# Nanobody design against a Poribacteria anti-sigma factor antagonist

The target is the anti-sigma factor antagonist from Poribacteria bacterium.

Target sequence: MAVNVRHRDNVVILELNGKIFGPAALEFKRAFEEQIASCAGTPKFLVDFADVTIMGSSGLGALTGAYVSVEQKGGLVAIINVGPNIQNLMIRSKLVEQFEPFDSEEEAIDALNAE

Starting nanobody, numbered sequentially along the chain: QVQLVESGGGLVQAGGSLRLSCAASGFSIWILNMYWYRQAPGKEREWVAAISPEDGSTEYADSVKGRFTISRDNAKNTVYLQMNSLKPEDTAVYYCYVKMRRSYWGQGTQVTVSA

Co-folded model of the target and the binder:
Amino acid sequence: MAVNVRHRDNVVILELNGKIFGPAALEFKRAFEEQIASCAGTPKFLVDFADVTIMGSSGLGALTGAYVSVEQKGGLVAIINVGPNIQNLMIRSKLVEQFEPFDSEEEAIDALNAE
Amino acid sequence: QVQLVESGGGLVQAGGSLRLSCAASGFSIWILNMYWYRQAPGKEREWVAAISPEDGSTEYADSVKGRFTISRDNAKNTVYLQMNSLKPEDTAVYYCYVKMRRSYWGQGTQVTVSA
């Protein structure tokens, strides 16, 4: 499974696993879209990169498309555990300030639920 | 908890130098624009410098161009302001700032430049 979905404190947590390109990127995209569609209120998402080994352009595209959909509903997307290679990819891809980067799941959930 | 903590301020003679540091905790700065502001007594807080995640993408207020240099060290989760050729009009409390969905300010560090 490229993505595991769980819920904690009104936050939808997407745990990415492995190599996120090709069919795995589509699985991620669809899972994210399903969770966005299921939100009755303001969507709050956390994407956990701890077990991601590689992310391709299609995986990054799924992430940015989801950001746009969540933003349109007034929601937020936080990120944690992004490794150096994926950090460099995101910086080179000009994804500045689209995602809220935290040091841990607990910090992200606290920030997403603040106010 | 999201925190920004400034340090490195002090008393210095005109023409001198100081290096300010801003240590971030509770979030990661690697994909965020980071800012320095300052506030002189009885005046409005004013922008001083900005740095994007890419090195070399810096901007400065006209009053400090050529004298101040903003930099970042993502591995240390820290932003710096190197202040050279200091003038009495640089006397102010200097604040580190970041905006995600919320605005976060540091407590500030006092810089006093004597004639």

All structures and outcomes here are computed, not measured, with each swap's effect inferred from the predicted interface.

## Trial 1: Trp30→Val and Ile31→Arg

Under Trp30→Val and Ile31→Arg in the binder's CDR1, predicted affinity drops sharply. At the start, Trp30 lies against the target's Ile79, Val82, Gln87, Met90, Ile91 and Pro101. Binder Ile31 meets target Met90, Leu95 and Pro101 and makes a backbone hydrogen bond with Glu97. The variant cannot be placed reliably. A smaller side chain and a new charge both seem ill suited to this largely hydrophobic patch, though their effects cannot be separated.

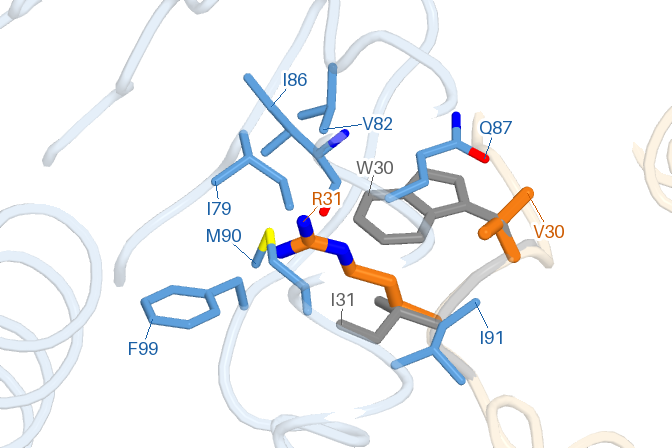
Trp30→Val and Ile31→Arg laid onto the earlier pose near target Ile79, Met90 and Ile91, with old side chains gray, new ones orange and target residues blue. Here and below, any dashes link polar atoms that lie close in one sampled model; the text follows the consensus of the predictions, so the two can differ.

## Trial 2: Ile31→Arg and Pro53→Ser

The binder receives Ile31→Arg and Pro53→Ser, and the predicted outcome is a steep decline in binding. Pro53, in CDR2, originally rests on target Ile91 and Val96, while the variant has no dependable pose. Arg31 is common to both trials so far, which casts suspicion on its charge, but losing proline's nonpolar ring may also matter.

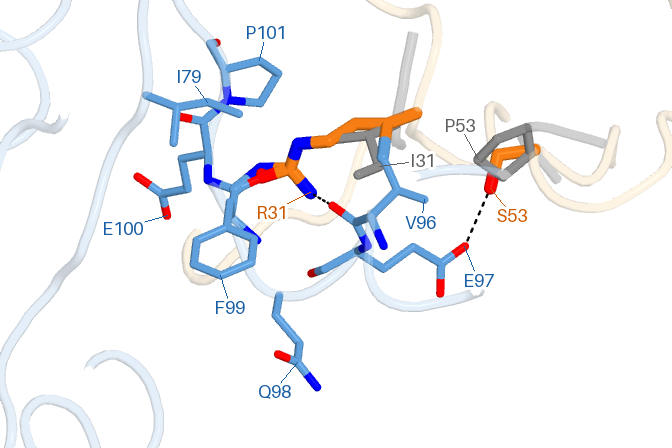
Ile31→Arg and Pro53→Ser with target Ile79, Val96, Phe99 and Pro101.

## Trial 3: Ser28→Thr and Tyr35→Ser

Incorporating Ser28→Thr and Tyr35→Ser in CDR1 is predicted to reduce affinity greatly. Binder Ser28 pairs its backbone with target Pro101 and hydrogen-bonds to Asp103, whereas binder Tyr35 only grazes target Glu97. No convincing complex emerges afterward. Threonine's branch might disturb the pairing, or Tyr35 might support the binder's own loops.

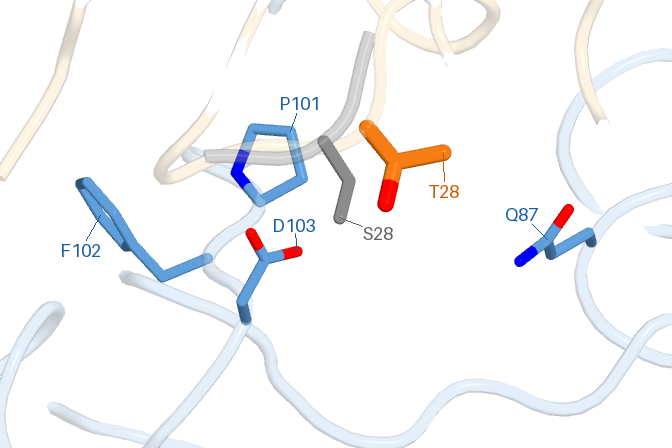
Ser28→Thr laid onto the earlier pose beside target Pro101, Phe102 and Asp103.

## Trial 4: Asn33→Gly

The modelled interface after Asn33→Gly is far less stable. Asn33, in CDR1, lies against target Glu97 and hydrogen-bonds to it. Glycine removes the side chain and loosens the backbone, either of which could explain why the binder's placement becomes uncertain.

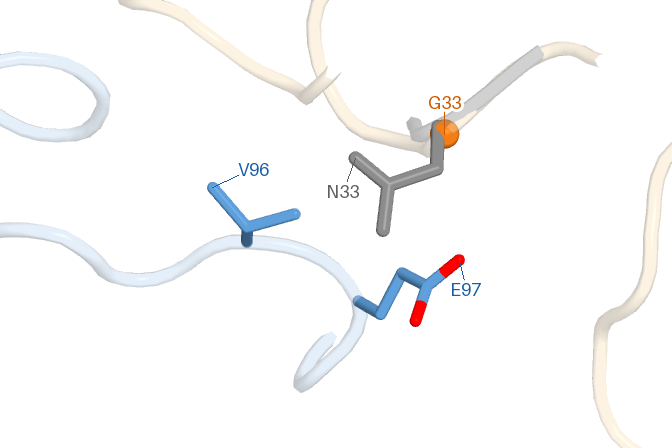
Asn33→Gly laid onto the earlier pose beside target Val96 and Glu97.

## Trial 5: Asn33→Thr

For Asn33→Thr, the computed verdict is roughly neutral for binding. Threonine keeps a hydrogen bond to target Glu97 and adds one involving the backbone. Binder Gln1, Val2 and Gly26 gain contacts with target Glu107, Phe102 and Asp103, respectively, while binder Trp30, Ile31 and Pro53 lose theirs with target Pro101, Met90 and Ile91. The gains and losses may cancel. The starting design remains the running best.

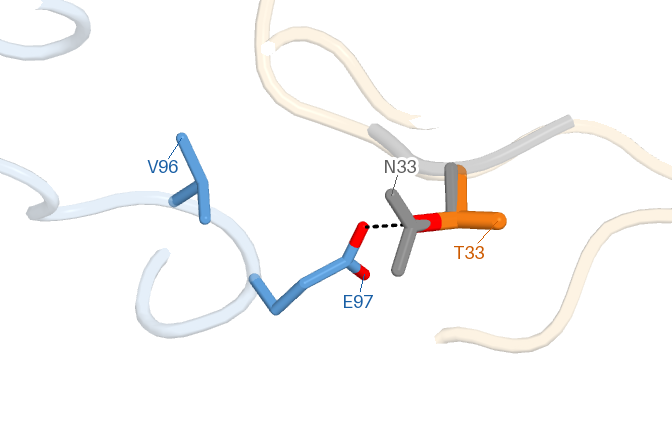
Asn33→Thr beside target Val96 and Glu97.

## Trial 6: Ile31→Met and Asn33→Thr

Under Ile31→Met and Asn33→Thr, predicted affinity goes up. Binder Met31 trades target Met90 and Leu95 for Ile79, Val96 and Phe99, keeping Pro101 and the backbone bond to Glu97. Binder Thr33 also bonds to Glu97. The Gln1, Val2 and Gly26 contacts from trial 5 reappear, while binder Trp30, Pro53 and Glu54 lose target Pro101, Ile91 and Lys94, respectively.

Since Thr33 alone is about neutral, the gain probably comes from methionine's longer, flexible reach into the hydrophobic patch, perhaps with threonine's help. Both swaps enter the running best.

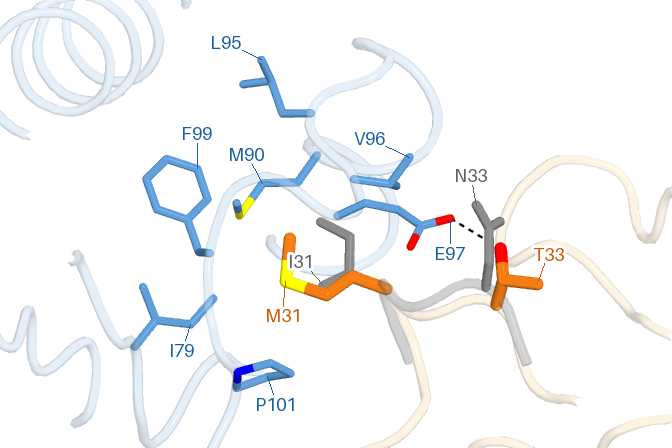
Ile31→Met and Asn33→Thr with target Ile79, Val96, Glu97 and Phe99.

## Trial 7: Met31→Val

The swap Met31→Val is made, and predicted binding declines heavily. Valine retains target Val96, Pro101 and the backbone bond to Glu97, but loses Ile79 and Phe99. A hydrogen bond from binder Arg102 to the backbone of target Glu115 also goes. Being hydrophobic is apparently not enough for a side chain this short and branched.

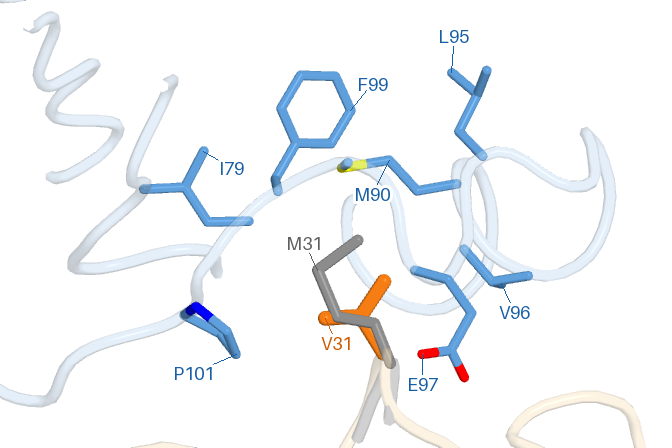
Met31→Val among target Ile79, Val96, Phe99 and Pro101.

## Trial 8: Ser28→Arg

Incorporating Ser28→Arg is expected to boost affinity. The backbone pairing with target Pro101 survives, and the hydrogen bond to target Asp103 becomes a salt bridge. A positive charge facing that carboxylate is the likely benefit. Arg28 joins the running best.

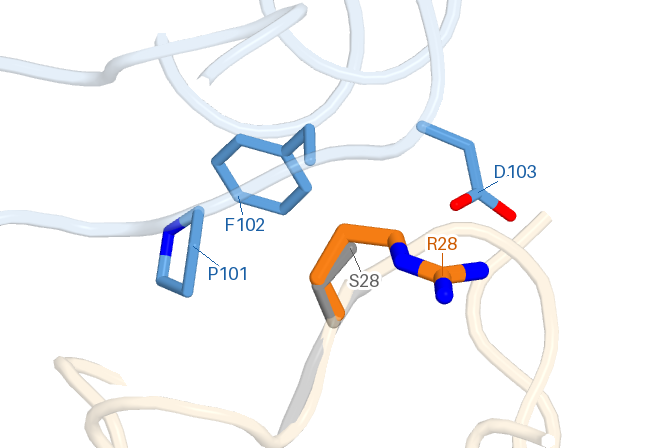
Ser28→Arg beside target Pro101, Phe102 and Asp103.

## Trial 9: Gly56→Asp

After Gly56→Asp, the modelled interface is about as stable as before. Neither residue makes a lasting target contact from this CDR2 position, which may be why the added charge matters little. The swap is not kept.

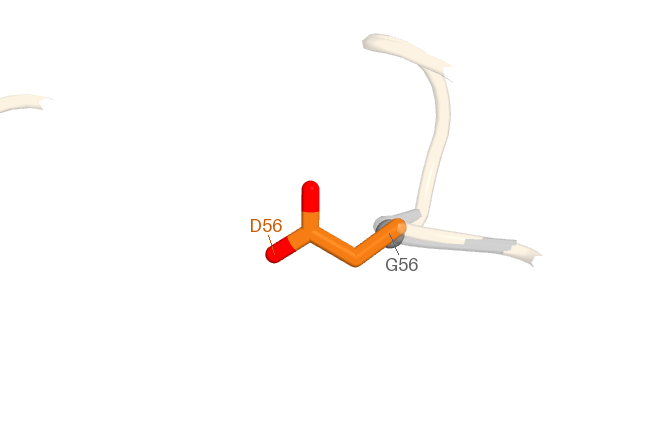
Gly56→Asp, with no target residue near enough to draw.

## Trial 10: Ser57→Thr

The verdict on Ser57→Thr is approximately neutral for predicted binding. This CDR2 position also lacks a consistent partner before and after, so the extra methyl group presumably has nothing to engage. The running best keeps Ser57.

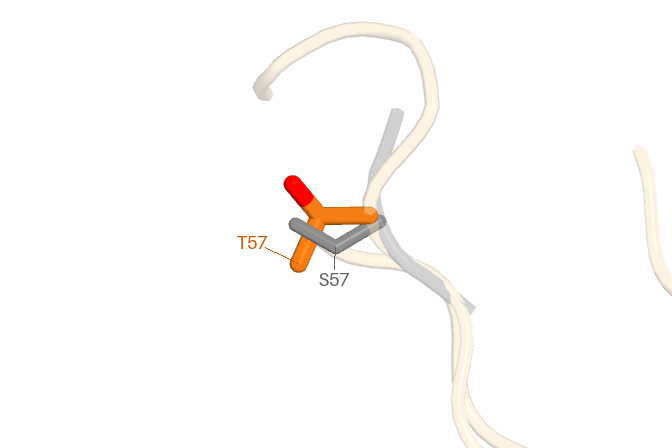
Ser57→Thr, with no target residue within drawing range.

## Trial 11: Thr33→Asn and Ser52→Asp

Under Thr33→Asn and Ser52→Asp, predicted affinity falls a long way. Binder Thr33's hydrogen bonds to target Glu97 disappear, and neither new residue holds a target contact. Asparagine serves about as well as threonine in the starting design, so the reversion alone is not an obvious cause. Although Ser52 in CDR2 has no steady partner either, an aspartate there might repel Glu97 or shift the loops.

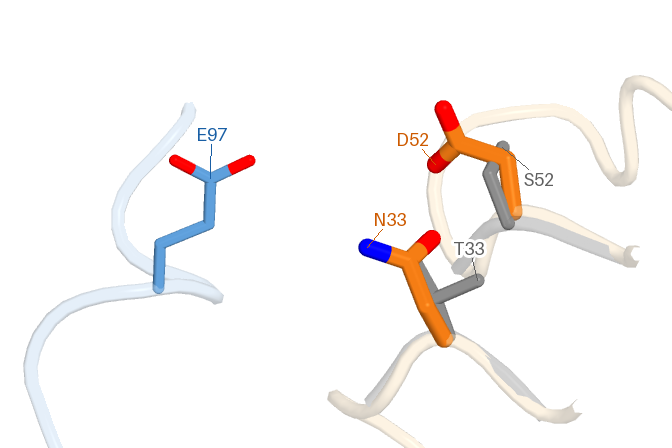
Thr33→Asn and Ser52→Asp with target Glu97.

## Trial 12: Gly26→Pro and Met31→Phe

CDR1 receives Gly26→Pro and Met31→Phe, and the outcome is a severe decline in predicted binding. In the running best, Gly26 bonds through its backbone to target Asp103, and Met31 reaches target Ile79 and Phe99. The variant has no trustworthy pose. Proline lacks an amide hydrogen and restricts the backbone, while a rigid phenyl ring may not fit where methionine does. Either could be responsible.

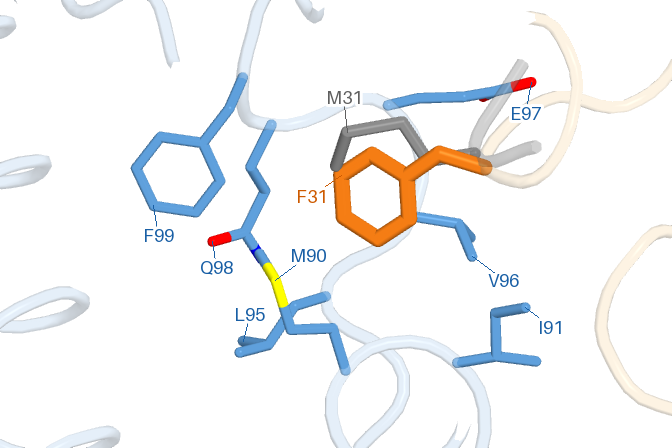
Met31→Phe among target Met90, Leu95, Val96 and Phe99.

## Trial 13: Arg102→Leu

Incorporating Arg102→Leu in CDR3 raises predicted affinity. The arginine rests against target Ala114, which leucine only brushes, so the contacts do not explain the gain. Leu102 is carried forward in the running best.

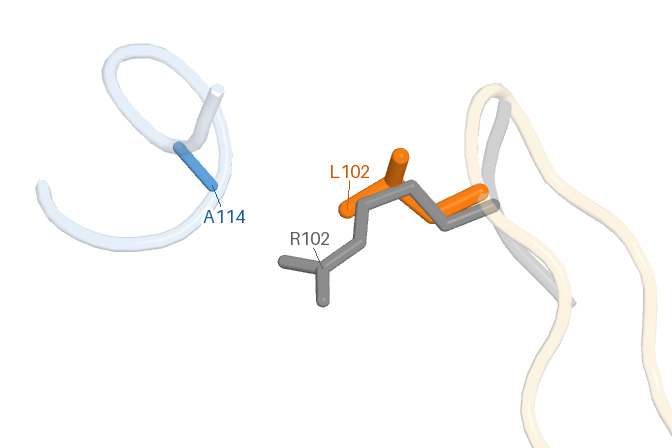
Arg102→Leu beside target Ala114.

## Trial 14: Met100→Phe and Tyr104→Phe

The interface after Met100→Phe and Tyr104→Phe in CDR3 is predicted to be much less stable. Binder Met100 touches target Glu100 and Phe102, but its replacement keeps only Glu100. Binder Tyr104's faint contact with target Ala111 also goes. Binder Arg101 loses hydrogen bonds to target Glu100 and Ala114, while binder Glu54 gains contact with target Val96. This suggests a displaced CDR3, without singling out either swap.

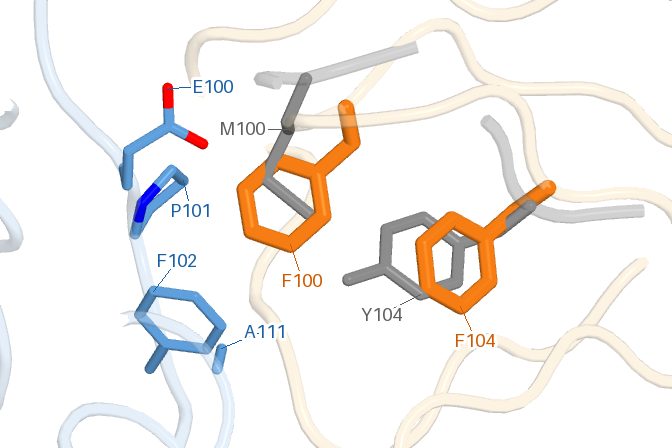
Met100→Phe and Tyr104→Phe with target Glu100, Phe102 and Ala111.

## Trial 15: Met31→Ile

Met31→Ile is computed to be strongly destabilizing for binding. Methionine spans target Ile79, Val96, Phe99 and Pro101, whereas the isoleucine variant cannot be positioned with confidence. Isoleucine does support a pose in the starting design, so the later sequence seems to have come to depend on methionine's unbranched reach.

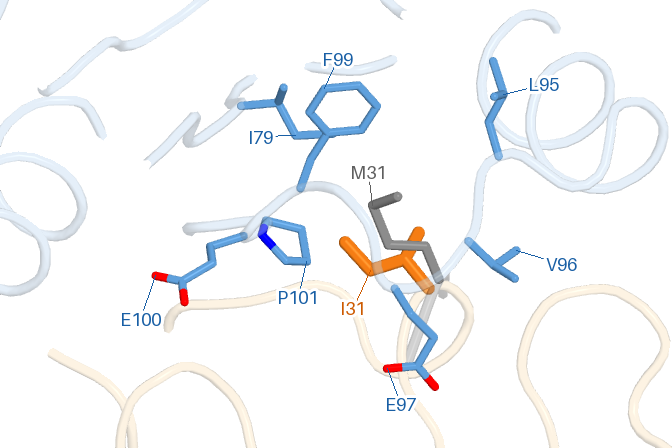
Met31→Ile laid onto the earlier pose among target Ile79, Val96, Phe99 and Pro101.

## Trial 16: Trp30→Tyr

Under Trp30→Tyr, predicted affinity goes down. Tyrosine keeps target Gln87 and Ile91 and picks up Pro101, but gives up Ile79, Val82 and Met90. Binder Met31 loses Ile79 too. The smaller, hydroxyl-bearing ring probably covers this nonpolar surface less well, and Trp30 stays.

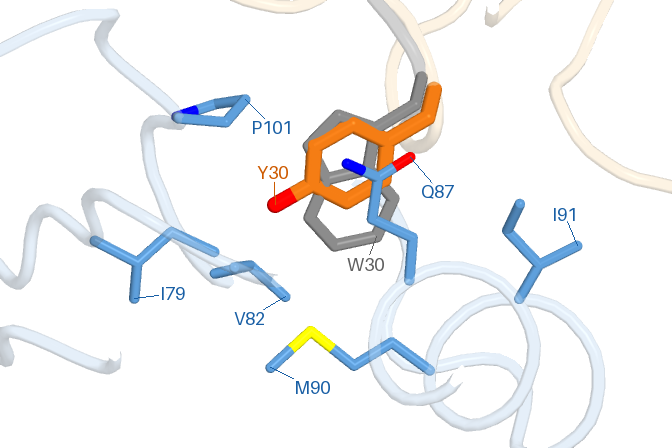
Trp30→Tyr with target Ile79, Val82, Gln87, Met90 and Ile91.

## Trial 17: Arg28→Phe

The binder takes Arg28→Phe, and predicted binding declines. Phenylalanine preserves the backbone bond to target Pro101 and lies against Phe102 and Asp103, while binder Val2 gains a backbone hydrogen bond to target Glu107. These additions apparently do not repay the lost salt bridge to Asp103.

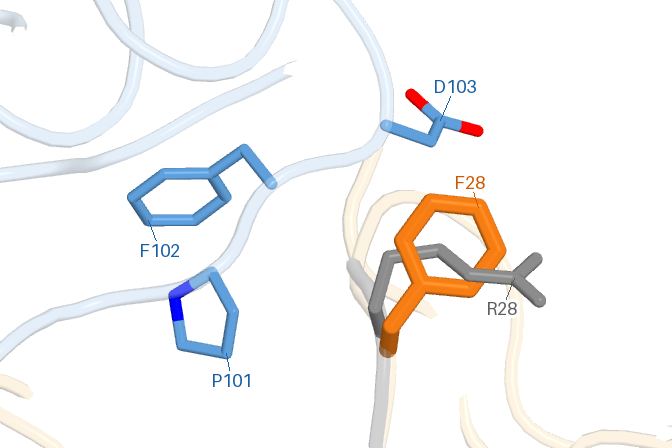
Arg28→Phe beside target Pro101, Phe102 and Asp103.

## Trial 18: Met31→Ile and Glu54→Val

Incorporating Met31→Ile and Glu54→Val is predicted to cut affinity drastically. In the running best, Glu54 in CDR2 again forms a salt bridge with target Lys94, which valine cannot do. The variant has no reliable pose, but the same is true with Met31→Ile alone, so the bridge's value remains unknown.

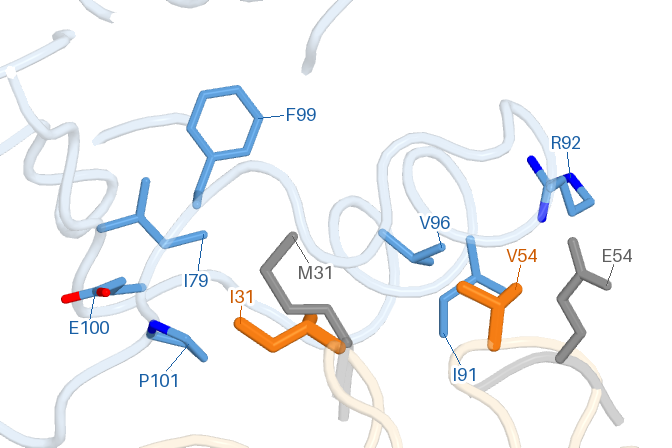
Met31→Ile and Glu54→Val laid onto the earlier pose near target Ile79, Ile91, Val96 and Phe99.

## The final design and what the target favors

The overall best comes from trial 13 and carries Ser28→Arg, Ile31→Met, Asn33→Thr and Arg102→Leu. Its interface is confidently modelled, and its predicted binding is far better than the starting design's.

Final sequence: QVQLVESGGGLVQAGGSLRLSCAASGFRIWMLTMYWYRQAPGKEREWVAAISPEDGSTEYADSVKGRFTISRDNAKNTVYLQMNSLKPEDTAVYYCYVKMRLSYWGQGTQVTVSA

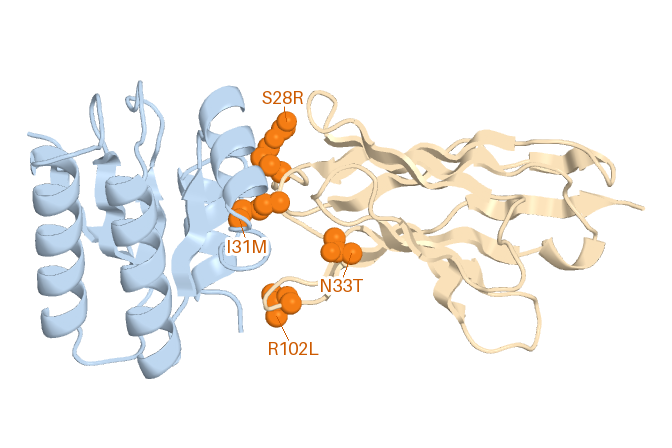
The whole final complex, with the target pale blue, the binder pale orange and side chains that differ from the start as orange spheres.

The predictions favor a binder whose CDR1 covers the hydrophobic patch around target Ile79 and hydrogen-bonds along the loop from Glu97 to Asp103. That calls for a broad tryptophan ring at binder position 30 and a long, flexible methionine at 31. A positive arginine at 28 suits target Asp103, and a hydrogen-bonding side chain such as threonine at 33 suits target Glu97. The backbones of binder residues 26, 28 and 31 pair with the same loop.

In CDR3, Met100 lies against target Glu100 and Phe102, and Arg101 engages target Leu76, Glu100, Ala111 and Ala114. Leucine is favored over arginine at binder position 102 for unclear reasons, while the swaps tried at 56 and 57 offer little.

The predictions disfavor valine or isoleucine at binder position 31, tyrosine at 30, phenylalanine at 28 and glycine at 33. Binder Arg31, Phe31, Pro26, Asp52 and Phe100 also merit caution, though each appears only alongside another swap.